A minibinder against an OmpH family protein, substitution by substitution

The starting design was a 65-residue minibinder, an N-terminal loop followed by four strands, set against an OmpH family outer membrane protein from Oceanospirillaceae. All structures, and all judgments of whether a substitution strengthened, weakened or maintained binding, were computed rather than measured.

Target sequence: MNLKTILAMILAVCFSFNANAEKIAVLGVQQALLESDAAASFRSKLKSEFSKDEKKILDLEKQVKSAREKLAKNQGVVSADEFKQQSIQFQKLVAEYQRASKTALQKKMEREQAFLKEMKPLLDKVIRDLIKKKGYDLVINKQAVLFNKHALDITPEVVELLNKQ

Starting design: QSFLDDNFALQHLLSDYEDSDGNQVRIYYYIEELDDGSFELVIQIILTDPDGDSYTEVIRIPLNQ

The predicted pose of the binder on its target:
């Protein structure tokens, strides 16, 4: 093997090392869903559905604060019987506030789970179709990524495809 | 097979602001149920620099402690 032949083989190997890199994408799956039109519509519907519950909870919060302030001002000032009655009223308001808040949270979580159940197959389909179309070799969830260049982020493309479903 | 596990939760935007260096800072959260039935608050921080490149940090806080 002469010098010219060795040099040609080295050059051929160098060109082979410059072959196409693996196609890698970063996807904010949670962000893609959150930014979709379906999620915006769901948030609007949820806000409308829970508006009365939220007004009630805000009113109860105000009553709890007022009752707490009344106890603080009247400690050692009013009779023991009056203070006890004010304490019972305070405890009753706190219990109602906690119950109303818990009930509203549980209903919201149920609505969110129903929404996710409907959206999961659409999101899975969109991601599969995009991977096949673009030929991605690896897609990394953004939660698992420390840093990525903007060009690797396919989150906006997934949002656009979700909105076409 | 789903890309989303059974514990996949709807994420919520907590904050969206520009810092003093011109980075866009977006903070998201959700509550995740773990396999043992316990819950974590998951906070995701995404910093996007002026070039559009991003840095991600995830903080997990156990609930009921």
């Amino acid at each position: 093997m002469n010098l010219k032949t060795i040099l040609a083989m080295i050059l051929a190997v160098c060109f082979s090392f410059n072959a196409n890199a693996e196609k890698i994408a970063v996807l904010g799956v949670q962000q893609a869903l959150l930014e979709s039109d379906a999620a915006a519509s769901f948030r609007s519907k949820l806000k409308s559905e829970f508006s009365k519950d939220e007004k009630k909870i805000l009113d109860l919060e105000k009553q709890v604060k007022s009752a707490r302030e009344k106890l603080a001002k009247n400690q050692g000032v009013v009779s023991a019987d009056e203070f006890k009655q004010q304490s019972i009223q305070f405890q009753k308001l706190v219990a109602e506030y906690q119950r109303a808040s818990k009930t509203a949270l549980q209903k919201k979580m149920e609505r969110e789970q129903a929404f996710l159940k409907e959206m999961k197959p659409l999101l899975d389909k969109v991601i599969r179709d995009l991977i096949k179309k673009k030929g991605y070799d690896l897609v990394i969830n953004k939660q698992a990524v420390l840093f990525n260049k903007h060009a690797l982020d396919i989150t906006p493309e997934v949002v656009e495809l979700l909105n076409k479903q | 097979q789903s890309f989303l596990d059974d514990n996949f939760a709807l994420q919520h935007l907590l904050s969206d602001y520009e810092d003093s260096d011109g980075n866009q800072v977006r903070i998201y959260y959700y509550i995740e149920e773990l396999d043992d039935g316990s819950f974590e608050l998951v906070i995701q921080i995404i910093l996007t620099d002026p070039d559009g490149d991003s840095y991600t940090e995830v903080i997990r806080i156990p609930l009921n402690q």

The binder's loop lay along the target's helices. F3 rested against target D124, I127 and R128, L4 and F8 gathered around target V29 and K120, and L10 sat among target L33, F42, E112, F115 and L116. In the middle, binder Q11, Y28, Q44 and I46 surrounded target Q31. The binder's fourth strand paired with a target loop, S54 and T56 making backbone hydrogen bonds to target N148 and L146.

The first variant, L10->A + Y30->N, was far less likely to bind than the starting design, by the model. It could not be placed reliably on the target. Alanine removed most of the side chain that had met target F42, F115 and L116, and asparagine shortened the strand 2 residue that had hydrogen-bonded to target Q143. Either loss could have been responsible.

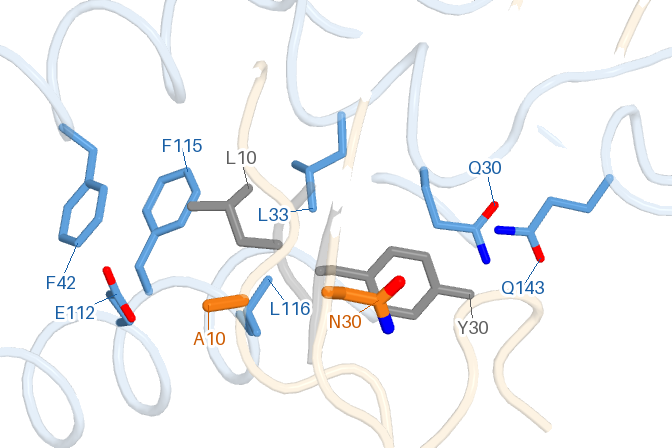
L10->A + Y30->N near target F42, F115, L116 and Q143, with old side chains gray, new ones orange and target residues blue. Here and below, any dashes link polar atoms that lie close in one sampled model; the text counts only contacts that most of the models share.

With D53->E, in strand 4, computed binding went down sharply from the starting design. The aspartate had lain against target F147, formed a salt bridge with target K149 and hydrogen-bonded to the backbone of target H150. Glutamate kept the charge and added only one methylene, yet gave no dependable complex, suggesting that the carboxylate's exact reach mattered.

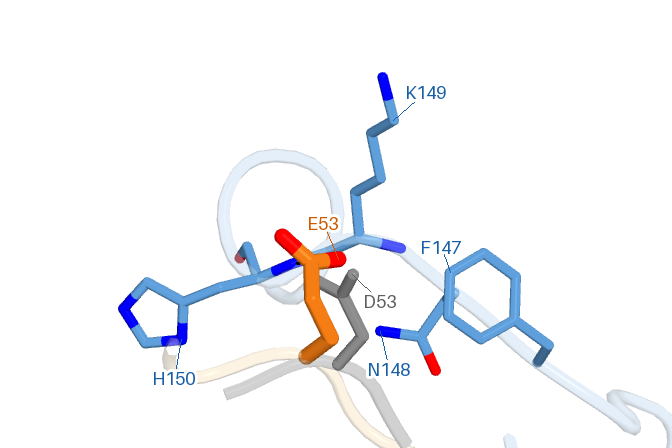
D53->E beside target F147, N148, K149 and H150.

F3->Q + L4->F gave lower predicted affinity than the starting design. Glutamine only grazed target D124 and I127, losing the phenylalanine's packing and the backbone hydrogen bond to target D124. F4 kept the leucine's partners and added target D124, while binder R26 gained a salt bridge with target E35. These gains apparently could not replace the ring at position 3, though neither substitution was tested alone.

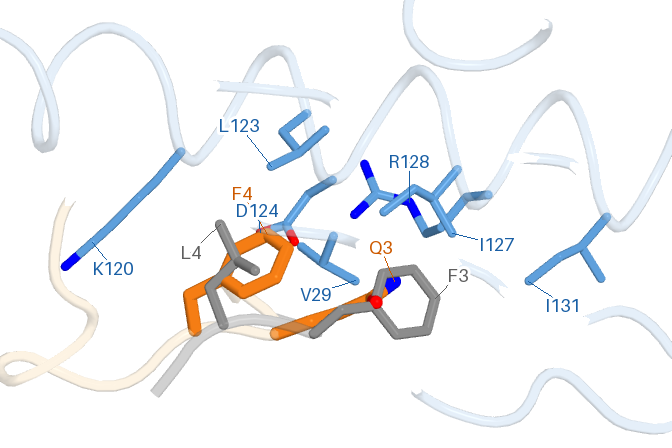
F3->Q + L4->F among target V29, K120, L123, D124, I127 and R128.

S2->N + L10->M + I46->R was predicted to be deleterious relative to the starting design. N2 lost the serine's hydrogen bond to target D124, and M10 kept the leucine's contacts except target L33. In strand 3, R46 hydrogen-bonded to target Q31 but brought a positive charge close to target K142. Repulsion was one plausible cause among several.

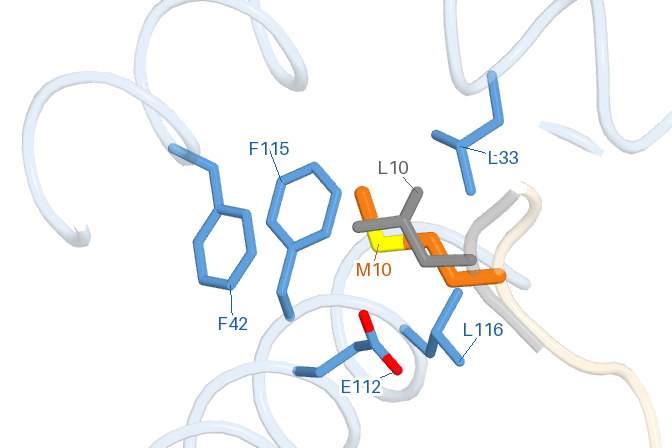
L10->M among target L33, F42, E112, F115 and L116.

Y28->P + I46->V + T56->V was expected to hurt the starting design severely, and no trustworthy binding mode emerged. Y28 had leaned on target Q31 and L34, and both I46 and T56 on target K142. Proline lacks a backbone amide hydrogen and may have disrupted strand 2, but its effect could not be separated from that of the valines.

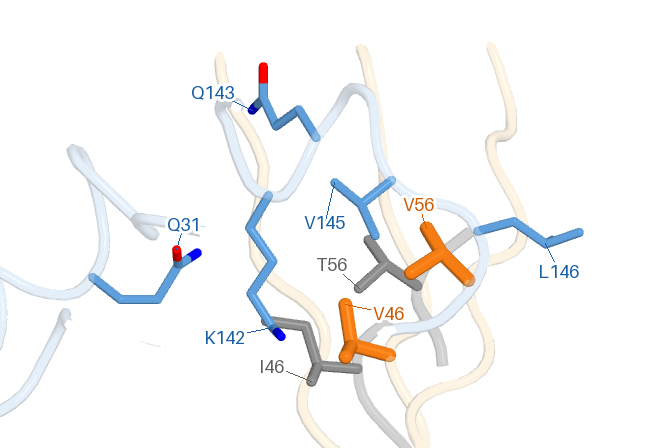
I46->V + T56->V near target Q31, K142 and L146, with the variant laid onto the earlier design's pose.

Q11->M, in the binder's loop, gave higher predicted affinity than the starting design. Glutamine had rested against target Q30 and hydrogen-bonded to target Q31, whereas methionine lay against both. A flexible nonpolar chain may have covered their methylene groups without the cost of stripping water from an amide. This variant became the running best.

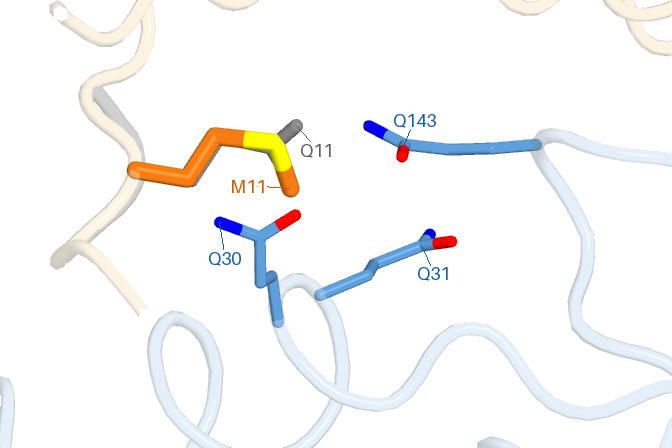
Q11->M beside target Q30, Q31 and Q143.

L4->R made the running best far less likely to bind, by the model. Leucine had nestled among target V29, K120, L123 and D124, but arginine found no lasting contact. Neighboring binder S2 and F3 also lost their hydrogen bonds to target D124. A charge in this partly nonpolar site, beside a target lysine, probably loosened the start of the loop.

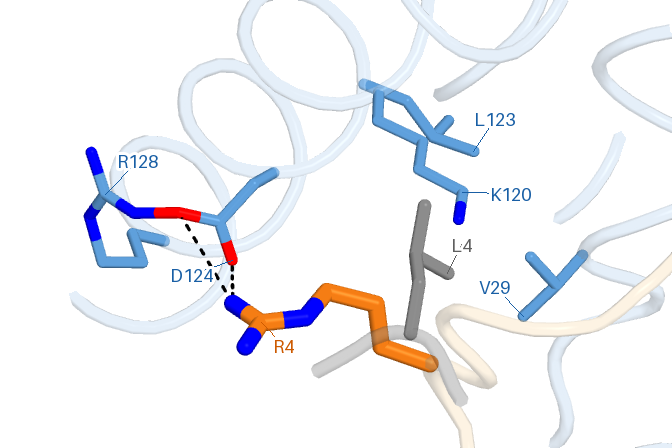
L4->R near target V29, K120, L123, D124 and R128.

For L13->I + D53->A, computed binding went down from the running best. I13, in strand 1, made fuller contact with target L34, and binder R26 gained a salt bridge with target E35. A53 still met target F147 but lost the aspartate's bonds to target K149 and H150, and binder Q44 lost its hydrogen bond to target Q143. The polar losses seemed to outweigh the gains.

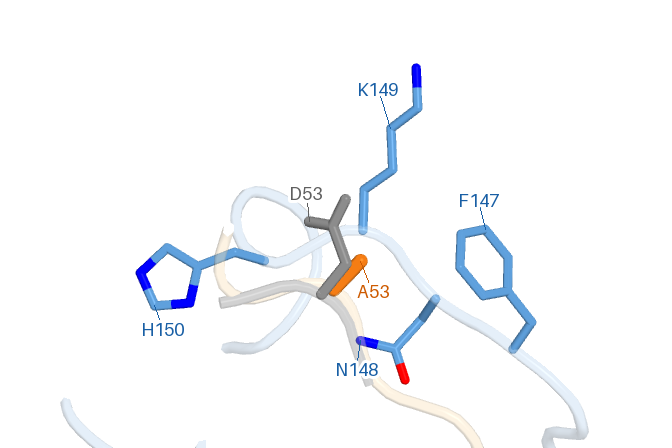
D53->A beside target F147, N148, K149 and H150.

S2->N + D53->Y was predicted to be strongly deleterious to the running best. N2 again gave up the hydrogen bond to target D124. Tyrosine lay against target F147 and K149 without the aspartate's polar bonds, and binder S54 lost its side-chain hydrogen bonds to target K142 and N148. The bulky ring may have disturbed its neighbor, and new hydrogen bonds from binder Y28 and G52 did not compensate.

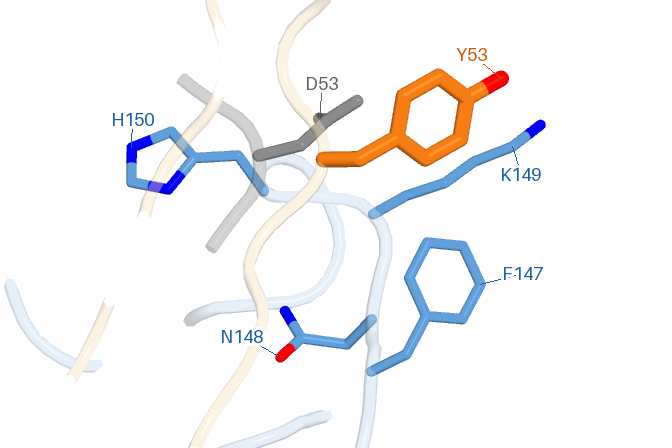
D53->Y beside target F147, N148, K149 and H150.

With A9->G + Y55->W, computed binding went up over the running best. In strand 4, tryptophan kept the tyrosine's contact with target F147 and also reached target L146. Glycine lost a backbone hydrogen bond to target Q30, and the loop's contacts shifted: F8 left target V29, L33 and L116, while F3 gained target V29, L4 gained target Q30, and D6 formed a salt bridge with target K120. The larger ring, the more flexible loop or both could have helped. Both substitutions were carried forward with M11.

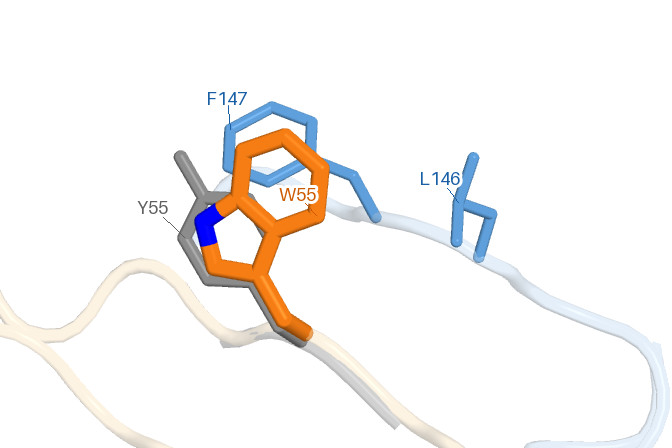
Y55->W beside target L146 and F147.

D53->M + T56->E left predicted affinity far lower than that of the running best, and the binder's placement became uncertain. Methionine removed the carboxylate that had engaged target K149 and H150. Glutamate might have paired with target K142, which the threonine had touched, but it favors strands less. Either could have unsettled strand 4.

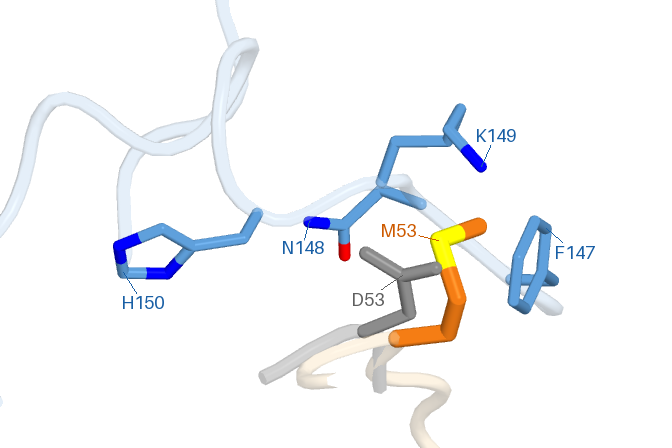
D53->M near target F147, K149 and H150, with the variant laid onto the earlier design's pose.

M11->I was expected to hurt the running best. Isoleucine kept target Q30 and Q31 and added target L34, so its own contacts did not explain the result. Binder F3 and L4, however, lost their recent contacts with target V29 and Q30, hinting that the loop accommodated a beta-branched residue less well.

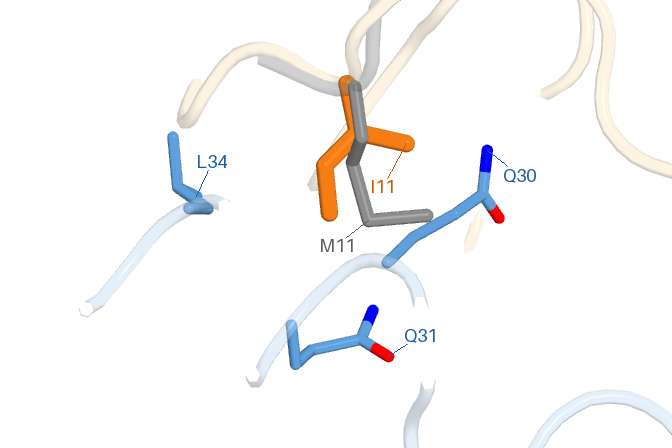
M11->I beside target Q30, Q31 and L34.

M11->T + V42->H + S54->N was much less likely to bind than the running best, by the model. T11 only brushed target Q30 and L34, and H42, in strand 3, lost the valine's faint contact with target Q143. N54 kept the backbone pairing with target N148 but traded the serine's side-chain bonds to target K142 and N148 for one to target D153. Positions 11 and 54 gave up the most and were the likelier causes.

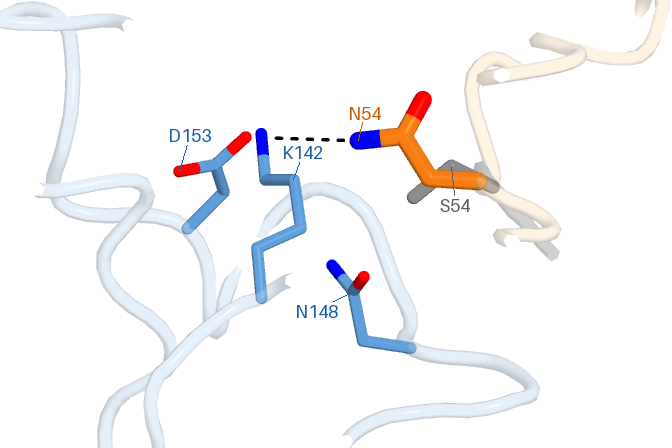
S54->N near target K142, N148 and D153.

F3->W + L10->H + M11->W sent computed binding far below the running best, and no convincing complex was found. The original residues had all made nonpolar contacts along the target's helices. The tryptophans may have been too bulky, or histidine too polar beside target F42 and F115.

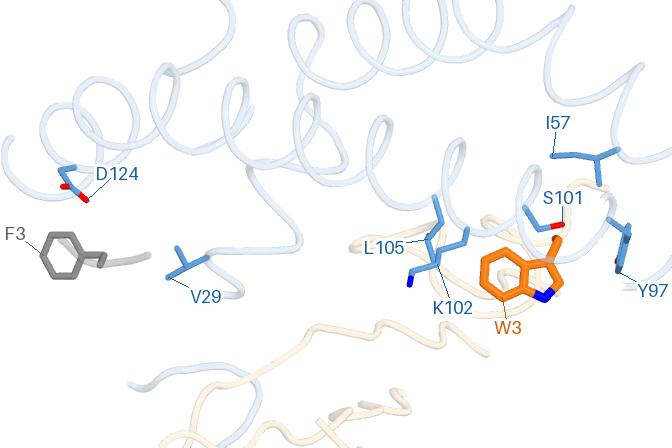
F3->W with target residues including V29 and D124, with the variant laid onto the earlier design's pose.

Q1->F + V58->L was predicted to be about neutral against the running best. Binder residue 1 held target R128 through a backbone hydrogen bond, which phenylalanine preserved, and L58 met target Q143 as valine had. A few packing contacts elsewhere disappeared at little apparent cost. Neither substitution was kept.

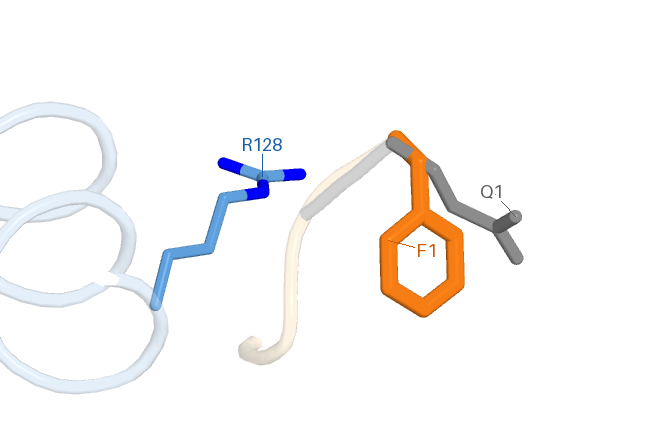
Q1->F beside target R128.

L10->M + Q44->E + E57->R was predicted to be beneficial relative to the running best. M10 kept the leucine's contacts with target F42, E112, F115 and L116. In strand 3, E44 hydrogen-bonded to both target Q31 and Q143, whereas the glutamine by then bonded only to the former. R57 lightly touched target L146, where glutamate had had no steady partner. The added hydrogen bond was a plausible contributor, but no substitution was isolated, and M10 had also appeared in an unfavorable combination. All three were kept.

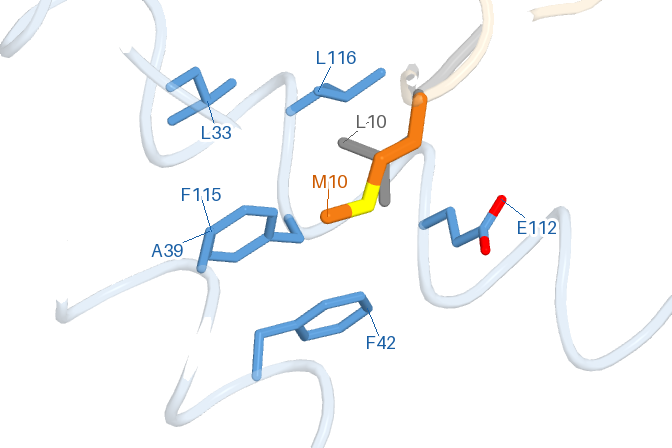
L10->M among target L33, A39, F42, E112, F115 and L116.

That variant was the best overall, carrying A9->G + L10->M + Q11->M + Q44->E + Y55->W + E57->R. Its predicted affinity was far higher than the starting design's, and its interface was modelled with confidence.

Final design: QSFLDDNFGMMHLLSDYEDSDGNQVRIYYYIEELDDGSFELVIEIILTDPDGDSWTRVIRIPLNQ

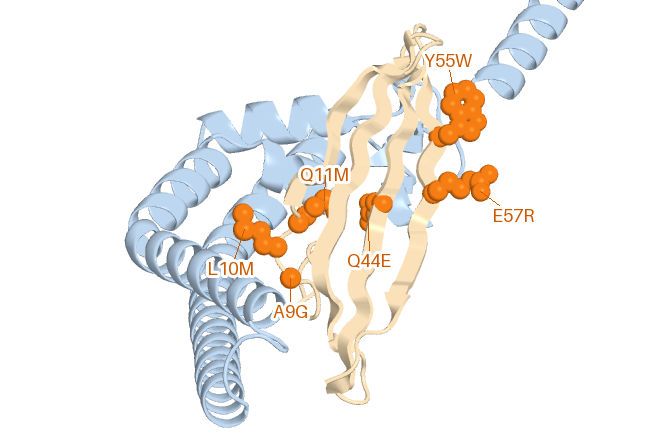
The whole final complex, with the target pale blue, the binder pale orange and side chains that differ from the start as orange spheres.

Against this target's helices, the predictions favored a binder loop with nonpolar anchors: phenylalanine at 3 by target I127, leucine at 4 by target L123, and leucine or methionine at 10 by target F42 and F115. At 11, over target Q30 and Q31, they preferred methionine to both glutamine and isoleucine. In the middle, the favored design kept Y28 and I46 against target Q31 and offered hydrogen bonds from Y30 and E44 to target Q143.

Along target L146 to H150, the predictions favored a paired strand with short polar side chains, aspartate at 53 and serine at 54, and an aromatic ring at 55 against target F147. Binder W55 and G9 were favored as a pair, and M10, E44 and R57 as a group. The clearest things to avoid were arginine at 4 and replacing D53, even with glutamate. Combined substitutions gave less direct warnings against proline in strand 2, a small or polar residue at 10, and a positive charge beside target K142.